# Side-chain swaps in a minibinder against N-acetyltransferase YhbS

A tryptophan set in a β-strand is the landmark of the site examined here on N-acetyltransferase YhbS from Pseudonocardia alni. Around it lie further strands and loops that mix hydrophobic and charged side chains. The binder is a helical miniprotein of 84 residues. All structures and outcomes come from computational prediction, and real binding may differ.

Target sequence: MTPTNNTTMTLRVGTADDDKAIDKILTDVGLDPFDFSRLSVYHRIVALDEDGVLVGFIDGRFDVPIPDRATLAGVPGPQAWGSLIAVAPDRQRGGAAKLLLRALLEESQRRGCIYFSAMVSGHDDPAQRRAFFQAVGLEDLVPGVPDDIVGAPIEDVLRRLD

Starting binder: SFMEEFEEALKNLEEYLTDEVKEVMKEGFEEHLEKPKEADKDAEYIIEKMEEVKSEKDALKVVKNFFPSAIKAAGSVKKLFKKK

In silico complex, binder last:
């Protein structure tokens, strides 16, 4: 069952045909193009407007193990990982990022994941990235210890995306 | 073998990454090669990107995109890298 577009956007699984449009979005938002669509372990979801124009995407994976001594000790695996999310600059206030994140998290739940994490460092604007994830409920992995990785139980994030 | 190619490419990241991070990357790559479909294609692509590393920024891209378990094991991005 495909996710329902609740505005003018359609979501679908990305393919290699999307690579050029995705690279342009990455360049326009100040990120280096990095073609993740070649890896079999990544799941890409793209958002299209009513004319079929790609306006955003999200890449994630669902099989990230946690070493015993990691900061996420006690959180059951497997865990979902958000590798990259981007929306074209002129479309960023249309809700595409939240729709993309919701779709990735719903797929993560279908695959048995209960926790989602993502990295906020290594971007041109880490504060903006952190603010987006915090607004939907992701927190530092260790309370009171600022970190480059944020995460939360998927169920909690989905509630906040409603 | 892909493990031999991986080990050679890993030398290109040796000056940036701690020994612990490199060991977690080795474990992740071995696990990846055990998957039945498209493992060879993914392995070639990962090795290609490791060979292109010229900076800590490039090394971070490799680790965060291909080996996120190494970031989780280190506990932070700063702990991935050797002190200079």

Each mutant carries one swap and is compared with the parent sequence, meaning the best design up to that point. Swapped residues belong to the binder, and their contact partners belong to the target.

## 1. Arginine in place of Lys49

Arginine in place of Lys49, in helix 3, is predicted to leave the stability of the complex about unchanged. The lysine rests against the target's Phe34, whereas the arginine keeps the positive charge but finds no lasting partner. The contact with Phe34 therefore seems to contribute little, and the parent sequence stays.

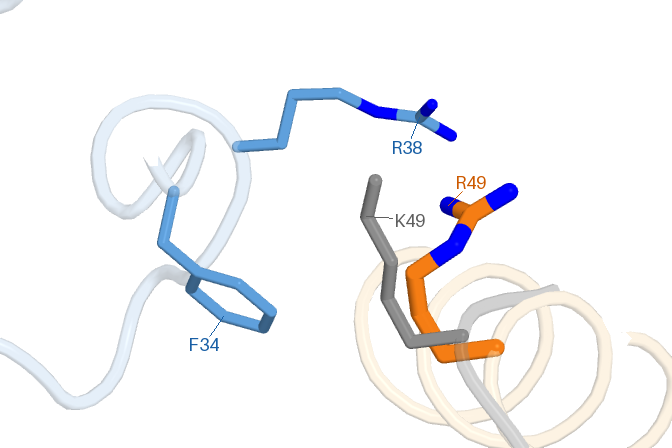
Arginine in place of Lys49 near Phe34 and Arg38, with the old side chain in gray, the new one in orange and target residues in blue. Throughout, dashed lines are the polar contacts of just the one model drawn; some don't hold up in repeat predictions, and the text doesn't count them.

## 2. Aspartate in place of Asn65

No appreciable change in stability is predicted with aspartate in place of Asn65, in helix 4. Both residues lie against the target's Phe34 and Phe36 and hydrogen-bond to Tyr42 through their backbone. The asparagine's hydrogen bond to Ser83 disappears, which suggests that it is dispensable here. The swap is not kept.

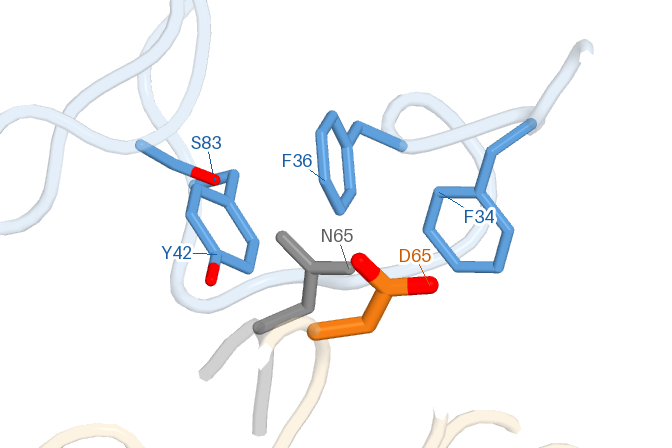
Aspartate in place of Asn65, shown with the target's Phe34, Phe36, Tyr42 and Ser83.

## 3. Isoleucine in place of Ala73

With isoleucine in place of Ala73, in helix 5, the complex is predicted to be about as stable as before. The larger side chain retains the contact with the target's Pro67 and also reaches Arg69. This loop apparently accommodates extra bulk without rewarding it, so alanine remains.

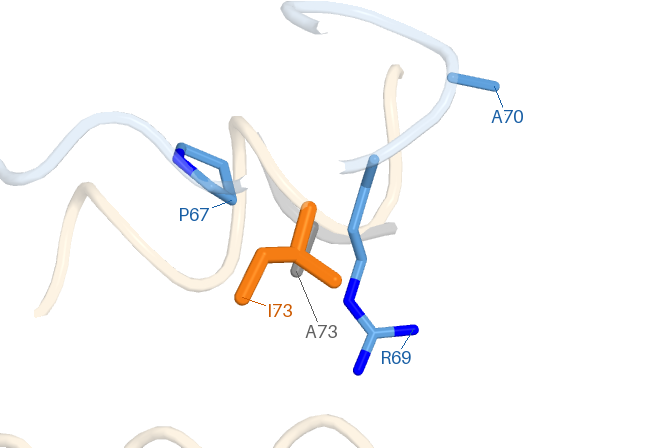
Isoleucine in place of Ala73 beside the target's Pro67, Arg69 and Ala70.

## 4. Glutamate in place of Phe66

Glutamate in place of Phe66, in helix 4, is predicted to destabilize the complex. The phenylalanine sits against the target's Phe34 and Leu39, and its backbone hydrogen-bonds to Arg61. The mutant cannot be placed reliably, so its contacts are unknown. A plausible cause is the cost of stripping water from a carboxylate among hydrophobic side chains. The swap is discarded.

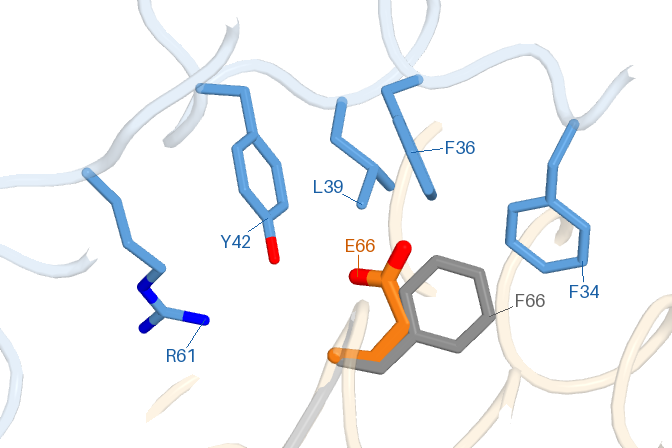
Glutamate in place of Phe66, laid onto the parent's pose, with the target's Phe34, Phe36, Leu39, Tyr42 and Arg61.

## 5. Tyrosine in place of Ile71

Tyrosine in place of Ile71, in helix 5, makes little difference to predicted stability. The ring preserves the isoleucine's contacts with the target's Met119 and Ile149 and adds Trp81, while the binder's Val77 loses touch with Met119. Gains and losses may cancel on this hydrophobic surface. The parent sequence is unchanged.

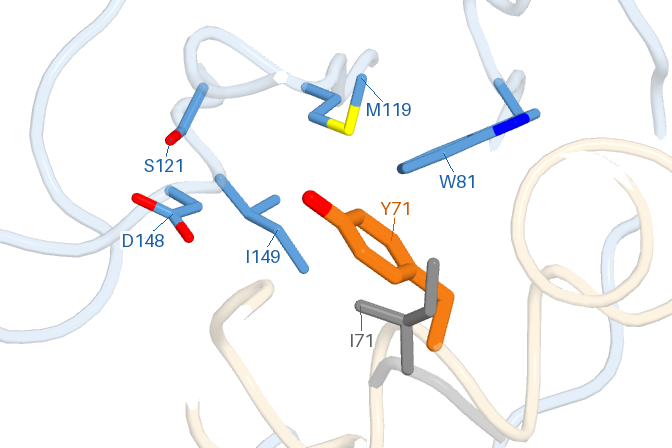
Tyrosine in place of Ile71 with the target's Trp81, Met119, Ser121, Asp148 and Ile149.

## 6. Alanine in place of Phe66

Alanine in place of Phe66 is predicted to stabilize the complex. The backbone hydrogen bond to the target's Arg61 survives, but the side chain now meets Phe36 instead of Phe34 and Leu39. The binder's Tyr45 and Lys49 also come into contact with Phe36. Removing the ring probably lets that target residue settle against the binder, and a methyl group avoids the charge that glutamate brings. This mutant becomes the parent sequence.

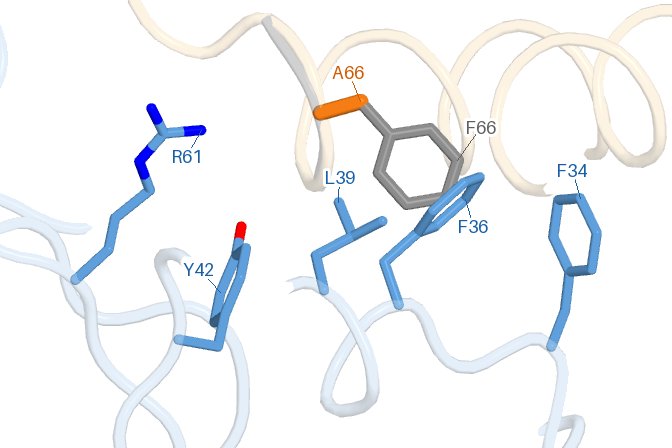
Alanine in place of Phe66 with the target's Phe34, Phe36, Leu39, Tyr42 and Arg61.

## 7. Phenylalanine in place of Tyr45

A more stable complex is predicted with phenylalanine in place of Tyr45, in helix 3. The tyrosine touches the target's Phe36 and Leu39 and hydrogen-bonds to the backbone of Asp35. Phenylalanine gives up that bond but nestles against Asp35, Phe36, Arg38 and Leu39, while the binder's Ala66 loses contact with Phe36. Without its hydroxyl, the ring may be freer to fit this stretch of the target. The swap is carried forward.

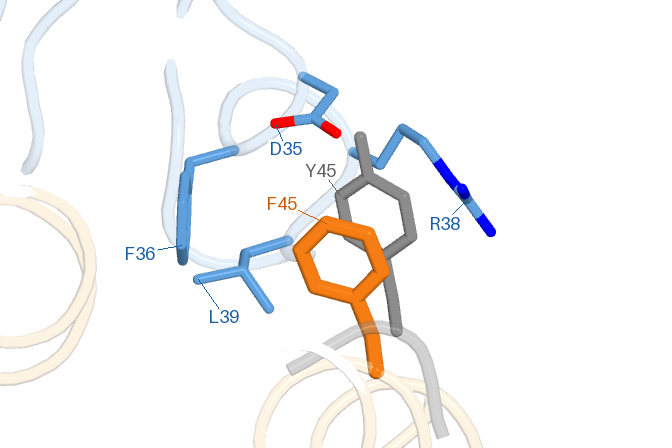
Phenylalanine in place of Tyr45 with the target's Asp35, Phe36, Arg38 and Leu39.

## 8. Phenylalanine in place of Ala66

Phenylalanine in place of Ala66 restores the starting residue and is predicted to destabilize the complex. The ring regains the target's Phe34 and Leu39, but the binder's Lys49 parts from Phe36, and the binder's Glu31 and Ser69 lose their interactions with Pro65. A new salt bridge from the binder's Lys35 to Asp63 does not compensate. Bulk here again appears to hinder the surrounding fit, and alanine stays.

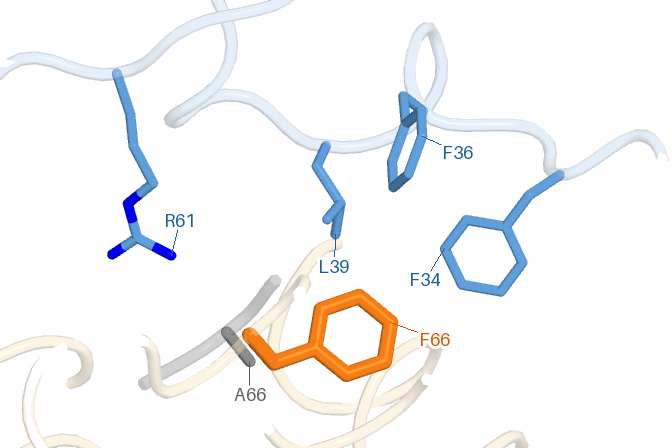
Phenylalanine in place of Ala66 with the target's Phe34, Phe36, Leu39 and Arg61.

## 9. Proline in place of Phe45

Proline in place of Phe45 is predicted to destabilize the complex severely, and no dependable binding pose emerges. The swap removes the ring that covers the target's Asp35, Phe36, Arg38 and Leu39. Proline also lacks the backbone amide hydrogen needed within a helix, so lost packing and a distorted helix 3 could both contribute. Phenylalanine is retained.

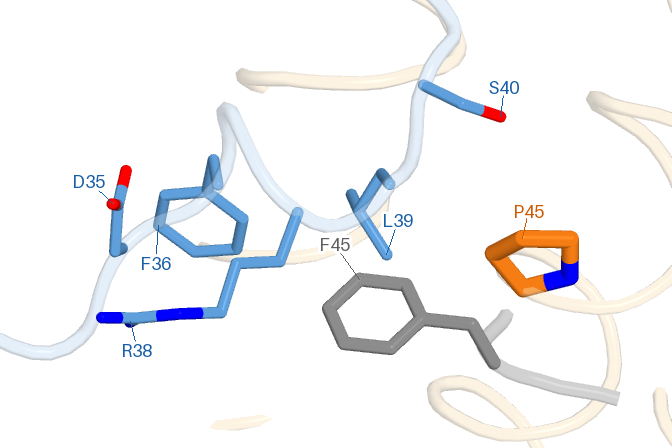
Proline in place of Phe45 with the target's Asp35, Phe36, Arg38, Leu39 and Ser40.

## 10. Tyrosine in place of His32

Tyrosine in place of His32, in helix 2, is predicted to stabilize the complex. Histidine touches only the target's Val41, whereas tyrosine also reaches Leu39 and hydrogen-bonds to Arg61. A long aromatic side chain with a polar tip seems well matched to a hydrophobic patch bordered by an arginine. The swap joins the parent sequence.

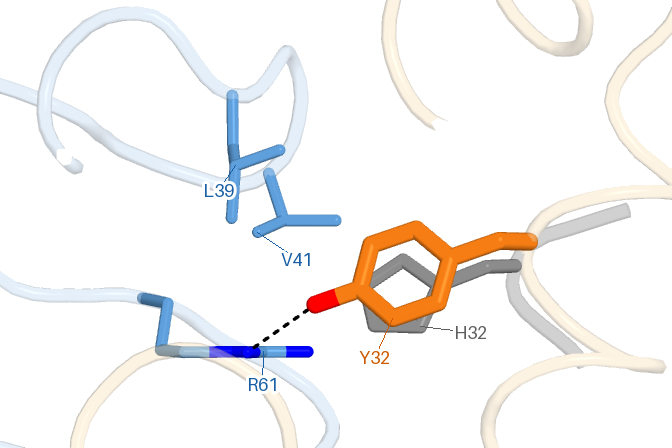
Tyrosine in place of His32 with the target's Leu39, Val41 and Arg61.

## 11. Asparagine in place of Lys49

A large loss of stability is predicted for asparagine in place of Lys49. In the current parent, the lysine forms a salt bridge with the target's Asp35 and lies against Phe36. The mutant's position is uncertain, but a short, neutral side chain cannot form that salt bridge. Length and positive charge may both matter, consistent with the tolerance of arginine, although that was in a different parent. Lysine stays.

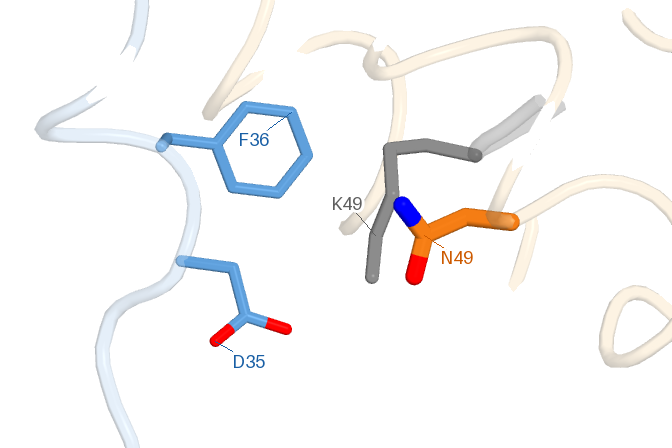
Asparagine in place of Lys49, laid onto the parent's pose, with the target's Asp35 and Phe36.

## 12. Lysine in place of Ser76

With lysine in place of Ser76, in the loop after helix 5, the complex is predicted to be strongly destabilized. The serine has no persistent target partner in this parent, and the mutant yields no trustworthy pose, so contacts do not explain the result. The nearby negative charge of the target's Asp148 is evidently not enough to favor lysine. The swap is dropped.

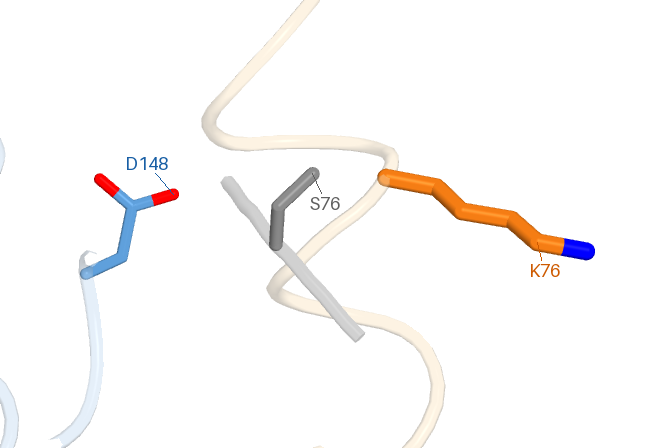
Lysine in place of Ser76, laid onto the parent's pose, near the target's Asp148.

## 13. Glutamate in place of Asp42

Glutamate in place of Asp42, in helix 3, is predicted to destabilize the complex. Both acids touch the target's Leu39 and Ser40 and hydrogen-bond to the backbone and side chain of Ser40. The contacts thus offer no explanation, though the longer side chain may be more costly to hold in position. Aspartate remains.

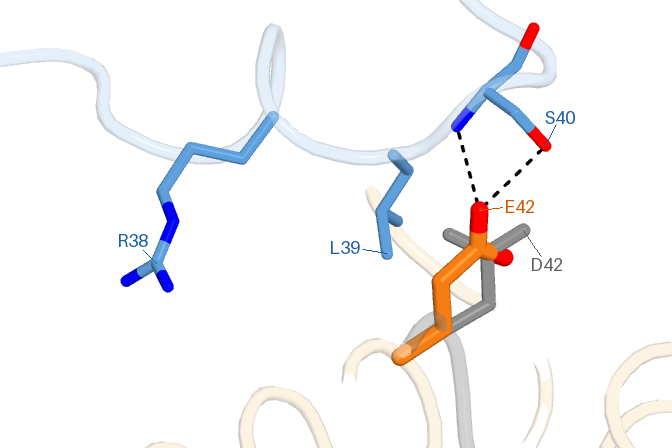
Glutamate in place of Asp42 with the target's Arg38, Leu39 and Ser40.

## 14. Leucine in place of Asp42

Predicted stability falls with leucine in place of Asp42. Leucine touches the target's Leu39 and Val41 but cannot make the hydrogen bonds to Ser40, and the binder's Tyr32 loses its own contacts with Leu39 and Val41. Taken with the glutamate mutant, this suggests a need for a short hydrogen-bond acceptor. The parent sequence stands.

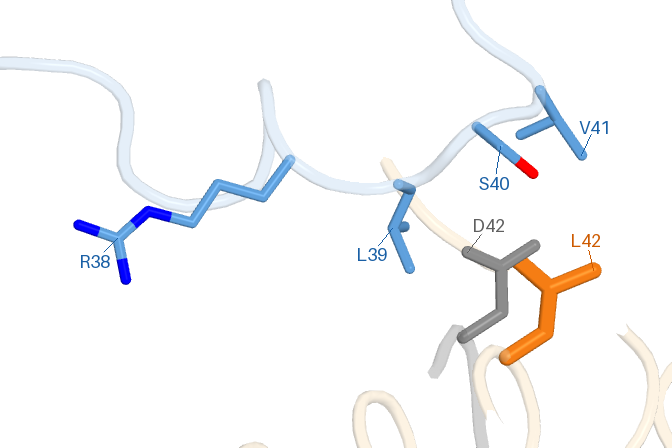
Leucine in place of Asp42 with the target's Arg38, Leu39, Ser40 and Val41.

## 15. Glutamate in place of Tyr32

Glutamate in place of Tyr32 is predicted to destabilize the complex markedly. It forms a salt bridge with the target's Arg61 but abandons Leu39 and Val41, and the binder's Lys35 ends up near the like charge of Arg61. Covering the hydrophobic patch appears to matter more than pairing with the arginine. Tyrosine is kept.

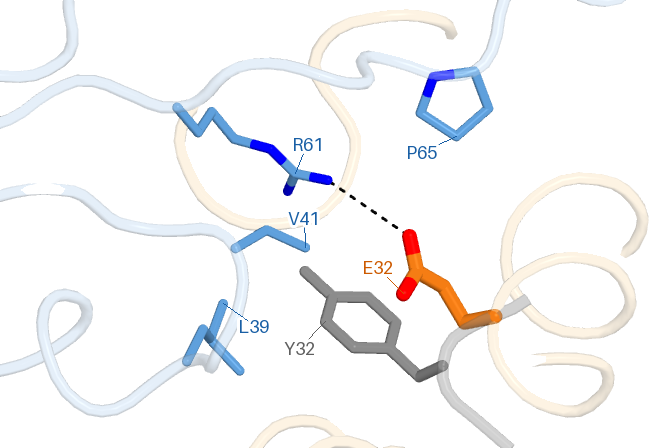
Glutamate in place of Tyr32 with the target's Leu39, Val41, Arg61 and Pro65.

## 16. Glutamine in place of Glu27

Glutamine in place of Glu27, in helix 2, is predicted to be roughly neutral for the complex. The salt bridge to the target's Arg69 disappears and no stable contact replaces it. Such charge pairs often add little when exposed to water, which may be the case here. The swap is not adopted.

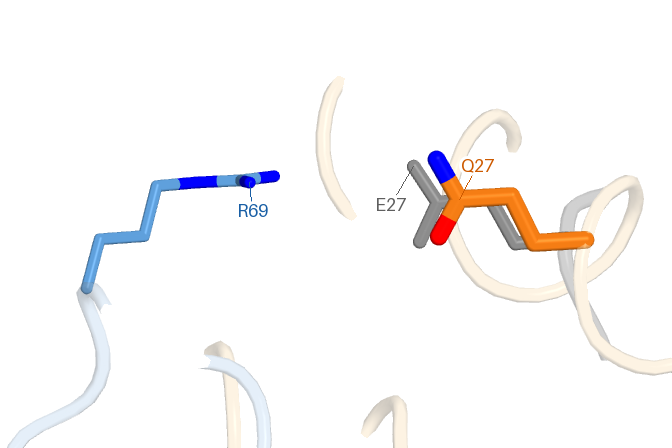
Glutamine in place of Glu27 near the target's Arg69.

## 17. Leucine in place of Lys72

Leucine in place of Lys72, in helix 5, is predicted to stabilize the complex. The lysine lies on the target's Trp81, hydrogen-bonds to Gln79 and Ser117, and shares a backbone hydrogen bond with Thr71. Leucine loses these bonds and fits against Trp81 and Pro67, while the binder's Glu27 lets go of Arg69. An uncharged, hydrophobic side chain probably suits these rings better than a partly buried charge does. The swap is kept.

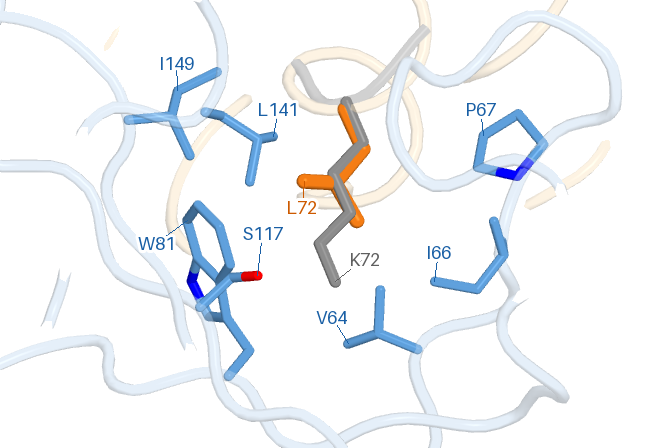
Leucine in place of Lys72 with the target's Val64, Ile66, Pro67, Trp81, Ser117, Leu141 and Ile149.

## The resulting design and what YhbS favors

The best design carries tyrosine in place of His32, phenylalanine in place of Tyr45, alanine in place of Phe66 and leucine in place of Lys72. Its interface is modelled with confidence, and the complex is predicted to be far more stable than the starting one.

Final binder: SFMEEFEEALKNLEEYLTDEVKEVMKEGFEEYLEKPKEADKDAEFIIEKMEEVKSEKDALKVVKNAFPSAILAAGSVKKLFKKK

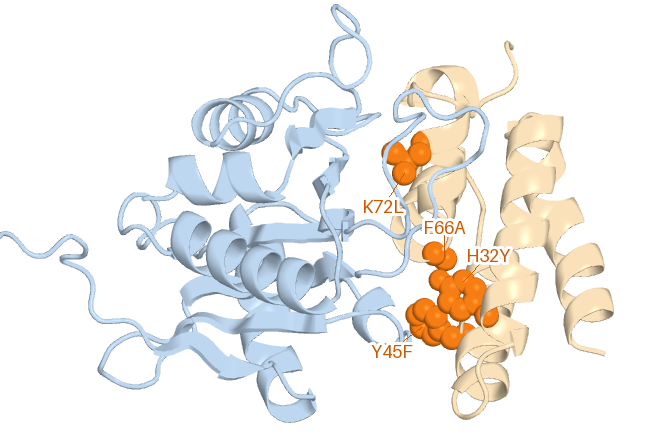
The final complex, with the target in pale blue, the binder in pale orange and side chains that differ from the start as orange spheres.

The predictions favor a binder that covers two hydrophobic regions. Around the target's Phe36, Leu39 and Val41, they favor phenylalanine at binder position 45, tyrosine at 32, where it can also hydrogen-bond to the target's Arg61, and a small alanine at 66. Around the target's Trp81, Pro67, Met119 and Ile149, they favor leucine at binder position 72 and accept either isoleucine or tyrosine at 71. The binder's Leu60, Pro68 and Val77 also pack in this region, although no mutant tests them.

Among the polar contacts, the predictions favor aspartate at binder position 42, facing the target's Ser40, and a long, positive side chain at 49, facing the target's Asp35. The salt bridge from the binder's Glu27 and the hydrogen bond from its Asn65 to Ser83 appear expendable, and extra bulk at 73 brings no clear gain. The changes to avoid, by these predictions, are an acid at 32, phenylalanine or glutamate at 66, glutamate or leucine at 42, proline at 45, asparagine at 49 and lysine at 76.